# Tuning a minibinder against SepF

The starting design was an 88-residue minibinder directed at cell division protein SepF from Flavonifractor plautii. All structures here were predicted, and every effect on binding was computed from them rather than measured.

Target sequence: MPHDSNIITIYQSWAGKIFIQAPMREQQALDIASLIKEGHIVVLNLERCGSVESQKLLDFISGAAYAREYKMNKIAVSTYLIAPPEVAIISLID

Starting design: MEELIKKAKEIAKKNKDDPFKAQKEIKELLGLHGKIHTLENLAKSLGKKVEDLSEEEIKKWILAKVAFALLVYGDEKTFEEILKKKIN

The binder lay along the target helix running from Q55 to R68. At one end, binder P19 and F20 covered target F60 and part of a neighboring helix, while binder K27 and the backbone of loop residues I36 and H37 held target D59. Binder helix 4 supplied the middle of the interface, with K65, F68, V72 and Y73 spread along the target helix. At the far end, binder helix 5 set I82 against target A67, and K85 and K86 against target E69.

## 1. Q23F

Q23, in binder helix 2, hydrogen-bonded to the backbone of target K56. Phenylalanine here was predicted to weaken binding. The ring rested on target D59, the hydrogen bond disappeared, and a backbone bond to target Q55 shifted from binder K35 to G34. A rigid ring may have fitted this space poorly.

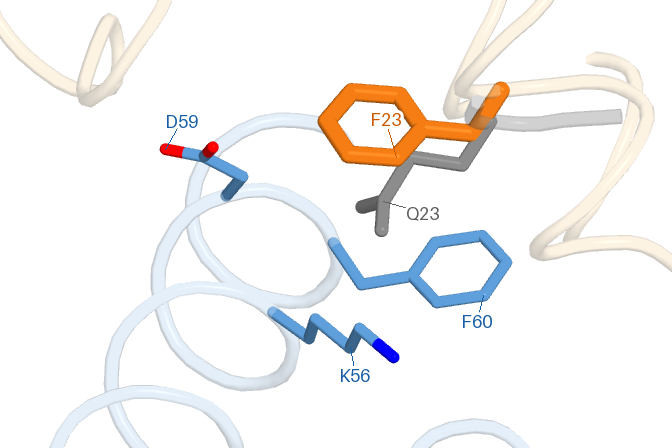
Q23F near target K56, D59 and F60, with the old side chain gray, the new one orange and target residues blue. Dashes in these pictures mark polar contacts in a single prediction; the text goes by what most predictions agree on, which may be fewer bonds.

## 2. Y73K

Y73, in binder helix 4, lay against target K37, A64 and R68 and hydrogen-bonded to the A64 backbone. The lysine mutant ranked lower. K73 only grazed target L30, A33 and S34, and binder Q23 and I36 lost their hydrogen bonds to the target. Lysine probably could not replace the ring's packing, and its charge was ill suited to a site between two basic residues.

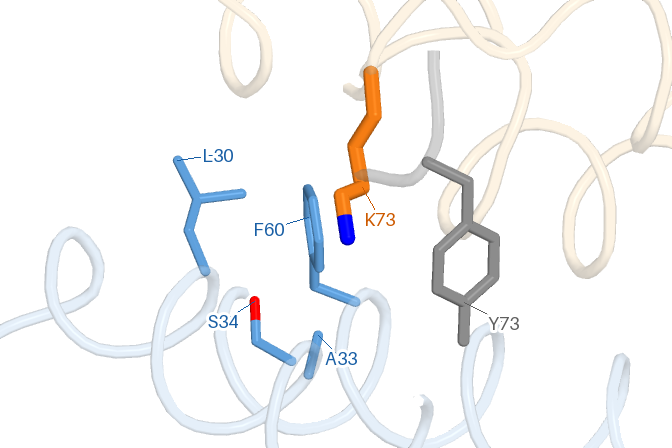
Y73K with target L30, A33, S34 and F60, the old binder superposed on the new pose.

## 3. I36T and H37P

Both binder loop residues made backbone hydrogen bonds to target D59, and H37 also touched target L58. Together, the substitutions were predicted to destabilize the complex. Both bonds vanished, leaving only glancing contacts. Proline has no amide hydrogen and restricts the backbone, which could explain this, although its effect was not separated from the threonine's.

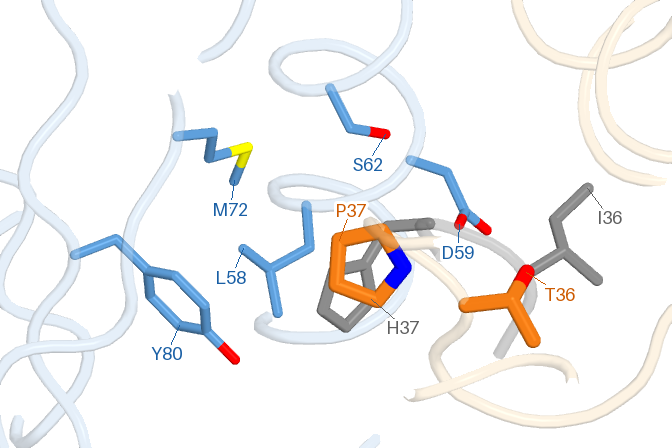
I36T and H37P beside target L58, D59, S62, M72 and Y80.

## 4. K86L

K86, in binder helix 5, leaned on target Y66 and formed a salt bridge with target E69. Leucine was predicted to be neutral and was not kept. It made no lasting target contact, and binder K85 also lost its bridge to E69, while binder H37 gained a hydrogen bond to target Y80. Either these bridges contributed little or the new bond offset their loss.

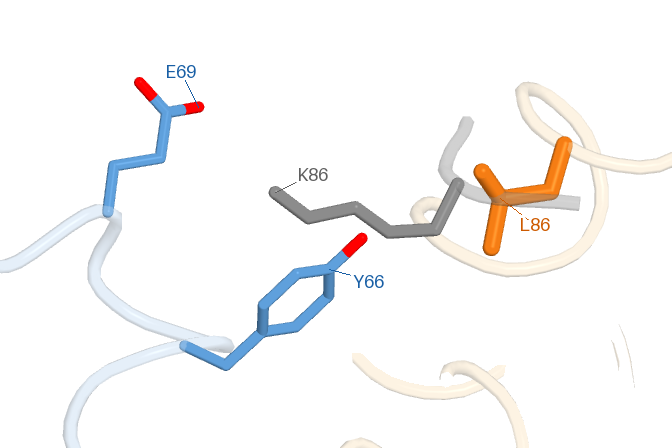
K86L with target Y66 and E69.

## 5. K35N and I82V

Binder loop residue K35 touched target Q55 and made a backbone hydrogen bond to it, while binder I82 sat on target A67. Predicted affinity was essentially unchanged, so the starting design stayed. N35 kept the contact without the hydrogen bond, V82 still reached A67, and binder K86 gained a bond to the backbone of target Y66. The shorter side chains apparently sufficed.

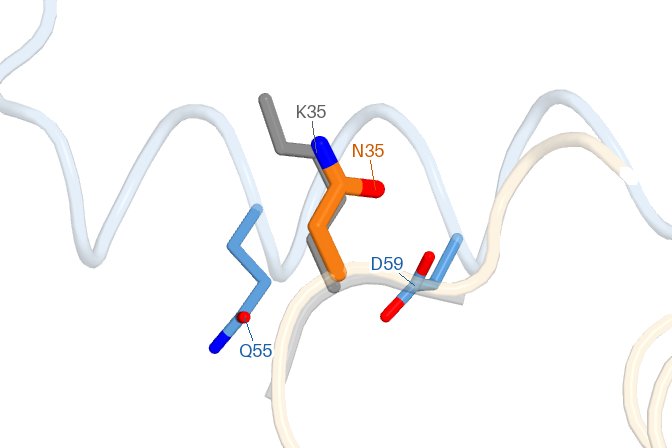
K35N with target Q55 and D59.

## 6. K65I and Y73H

In binder helix 4, K65 hydrogen-bonded to target S62 and stretched across G63 and Y66, while Y73 filled the site between target K37, A64 and R68. This pair was predicted to be strongly deleterious. The mutant could not be placed reliably on the target, so its contacts could not be read. Disturbing two central positions may have removed too much packing and hydrogen bonding, but neither substitution could be blamed alone.

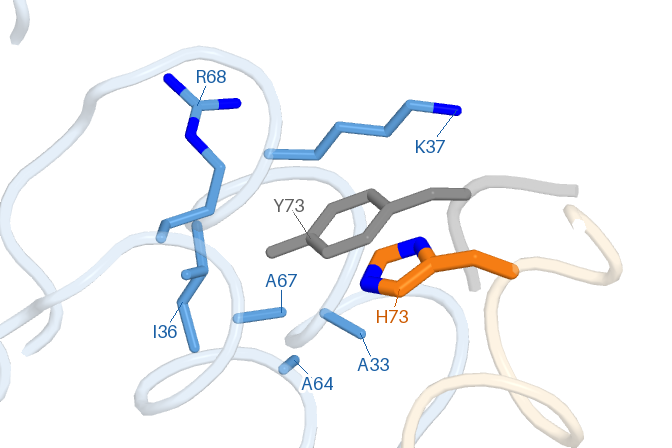
Y73H with target A33, I36, K37, A64, A67 and R68.

## 7. T78E and I82V

In binder helix 5, T78 had no persistent contact with the target, and I82 touched target A67. The mutant was predicted to strengthen binding and became the best design so far, carrying both substitutions forward. E78 formed a salt bridge with target R68 and V82 stayed on A67, although binder K86 lost its bridge to target E69. The new charge pair was a plausible source of the gain, but neither substitution was tried alone.

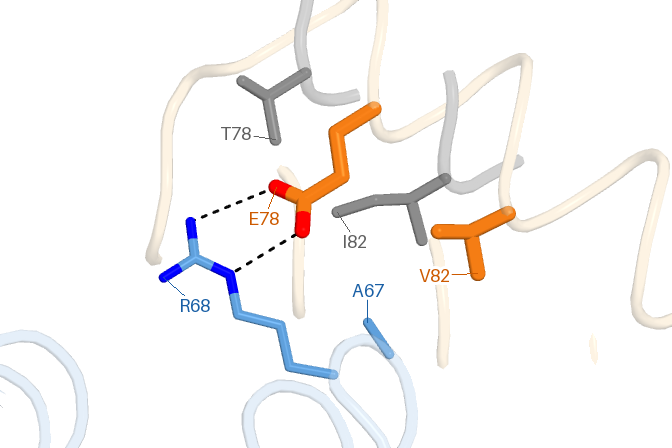
T78E and I82V beside target A67 and R68.

## 8. I62R

I62, in binder helix 4, rested against target Y66. Arginine ranked about level with the best design so far and was not adopted. R62 also lay on Y66, and binder K86 regained its bridge to target E69. The aliphatic stem of arginine may have stood in for isoleucine.

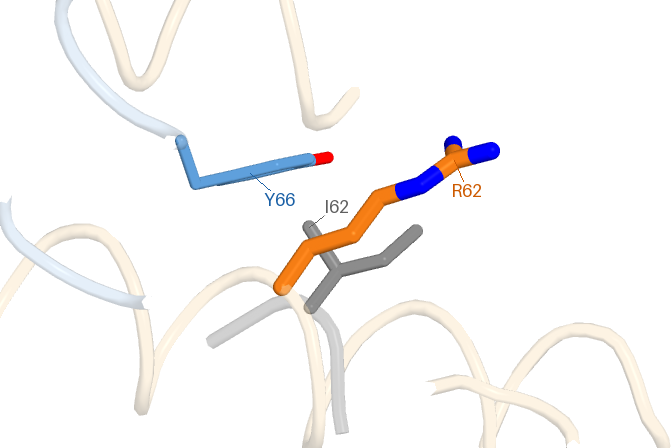
I62R beside target Y66.

## 9. Y73E

Binder Y73 still contacted target K37, A64 and R68, with its hydrogen bond to the A64 backbone. With glutamate, predicted affinity decreased. E73 made a salt bridge with R68 but gave up the other contacts, and binder V72 came away from target A33 and A64. Even a complementary charge seemed a poor exchange for the tyrosine's packing and hydrogen bond.

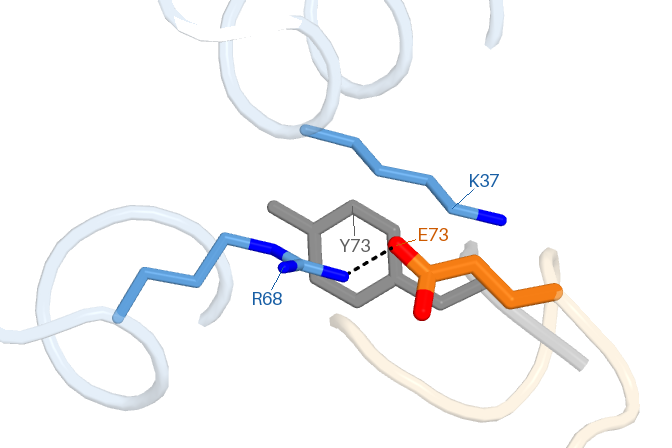
Y73E with target K37 and R68, the old binder superposed on the new pose.

## 10. Q23P and K85L

Binder Q23 bonded to the backbone of target K56, and at the opposite end binder K85 paired with target E69. The double mutant ranked far lower. No trustworthy binding arrangement emerged. Proline may have disrupted binder helix 2, and leucine could not form the salt bridge, but their shares of the loss remained unknown.

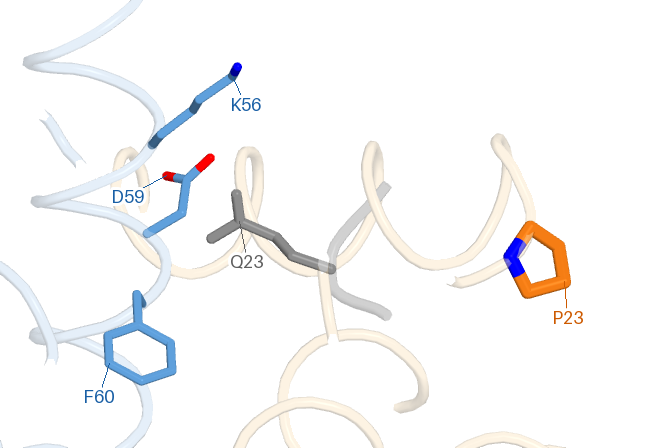
Q23P with target K56, D59 and F60, the mutant superposed on the earlier design's pose.

## 11. A69K

A69, in binder helix 4, lightly brushed target G63, A64 and A67. Lysine was predicted to destabilize the complex severely. The binder's placement became uncertain, leaving no contacts to interpret. Glycine and alanine let helices approach closely, so there was probably no room for a long, charged side chain.

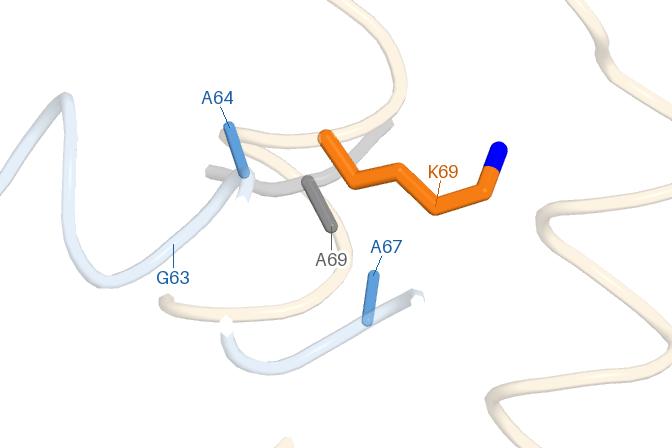
A69K with target G63, A64 and A67.

## 12. E78P

Binder E78 formed the salt bridge with target R68. Proline in its place was predicted to be deleterious. P78 held no stable contact with the target, while the other contacts were unchanged. This suggested that the bridge mattered, though proline could also have strained binder helix 5.

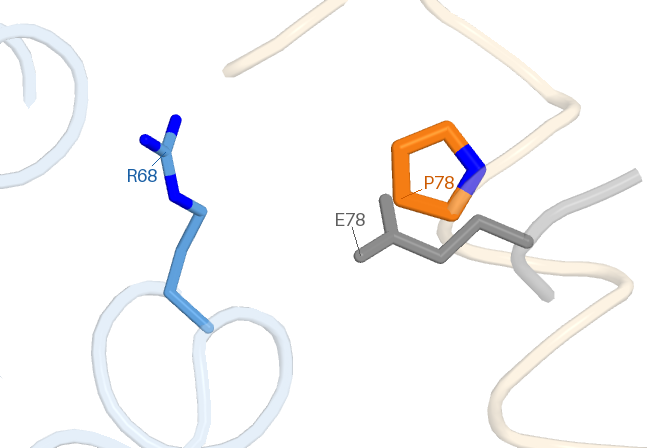
E78P beside target R68.

## 13. K86G

In the best design so far, binder K86 lay against target Y66. Glycine left predicted binding about the same and was not retained. G86 scarcely reached Y66, and binder W61 lost contact with that ring as binder V82 gained it. As with leucine, the lysine side chain appeared dispensable.

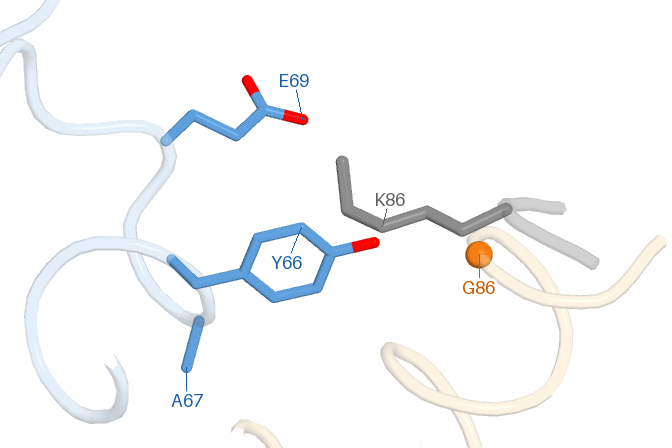
K86G with target Y66, A67 and E69.

## 14. E78W

Tryptophan replaced binder E78, the partner of target R68. This mutant was predicted to bind more weakly. W78 and binder K86 both settled on target A67, but the salt bridge was gone and binder V72 left target A64. Both replacements for glutamate had now ranked lower, suggesting that charge pairing was worth more here than added bulk.

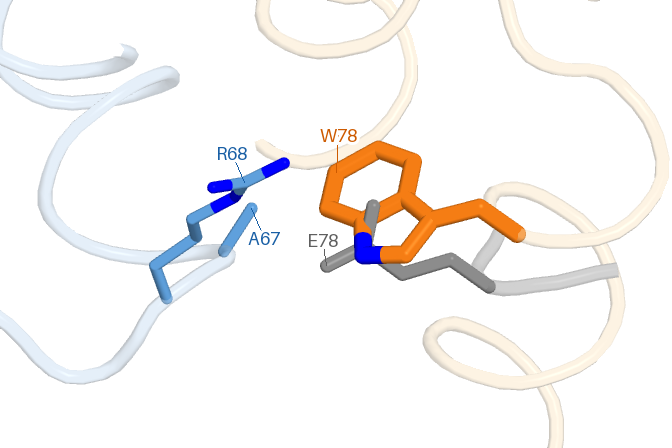
E78W with target A67 and R68.

## 15. Q23M

Binder Q23 met the target through its hydrogen bond to the K56 backbone. Methionine increased predicted affinity and joined E78 and V82 in the best design so far. M23 nestled against target K56, D59 and F60, and binder K86 recovered its bridge to target E69. A flexible, nonpolar chain probably followed this surface better than phenylalanine, which had engaged only D59, and so more than repaid the lost hydrogen bond.

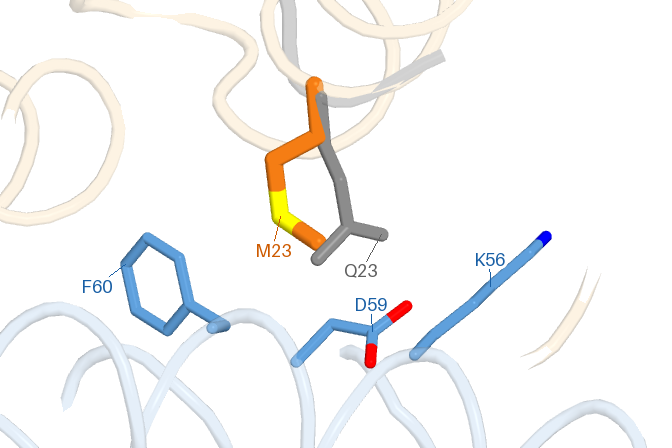
Q23M with target K56, D59 and F60.

## 16. F20L

F20, in binder helix 2, contacted target E26, A29, K56 and F60. Leucine was predicted to be beneficial and was kept. L20 lay against target E26 and Q27 only, so the contacts did not readily explain the gain. With binder M23 now covering K56 and F60, a smaller neighbor may simply have fitted more easily.

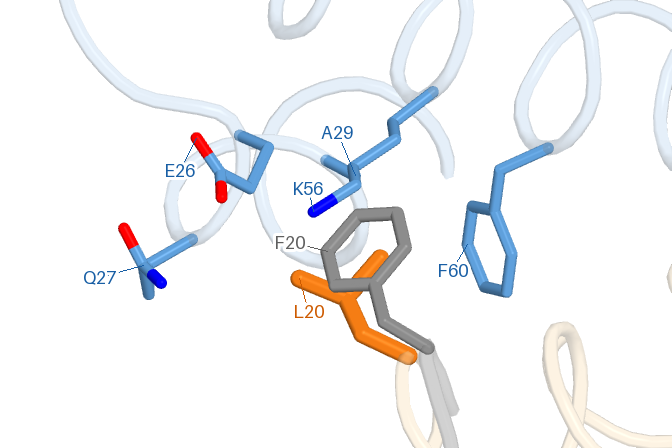
F20L with target E26, Q27, A29, K56 and F60.

## The final design

The best design overall carried F20L, Q23M, T78E and I82V. It ranked far higher than the starting design, and its interface was predicted with confidence.

Final sequence: MEELIKKAKEIAKKNKDDPLKAMKEIKELLGLHGKIHTLENLAKSLGKKVEDLSEEEIKKWILAKVAFALLVYGDEKEFEEVLKKKIN

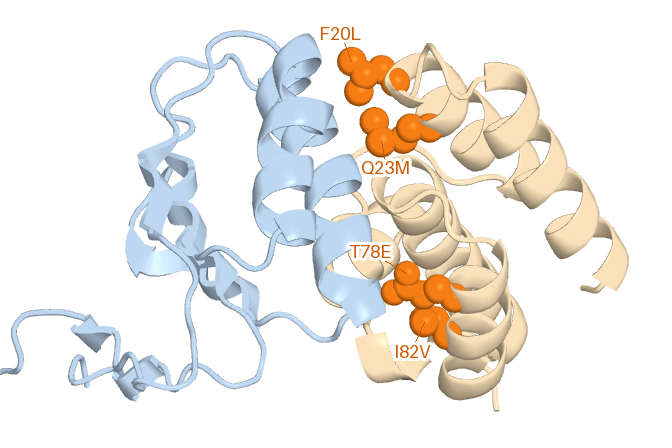
The final complex, with the target pale blue, the binder pale orange and side chains that differ from the start as orange spheres.

## What SepF wants from a binder

The predictions favored a binder helix fitted closely over target G63, A64 and A67, with a small residue at binder position 69 and tyrosine at 73. Around these, the best design kept K65 bonded to target S62, V72 on target A33, F60 and A64, and the backbone at 36 and 37 bonded to target D59. Near target F60, flexible nonpolar methionine was preferred at binder 23 and, alongside it, leucine at 20. At the other end, glutamate was preferred at binder 78, opposite target R68.

Binder positions 35, 62, 82 and 86 tolerated the substitutions tried. The predictions disfavored lysine at 69, either charge at 73, phenylalanine at 23, loss of the acid at 78, and the K65I and Y73H pair. Every mutant that introduced a proline into the interface helices or loop also ranked lower.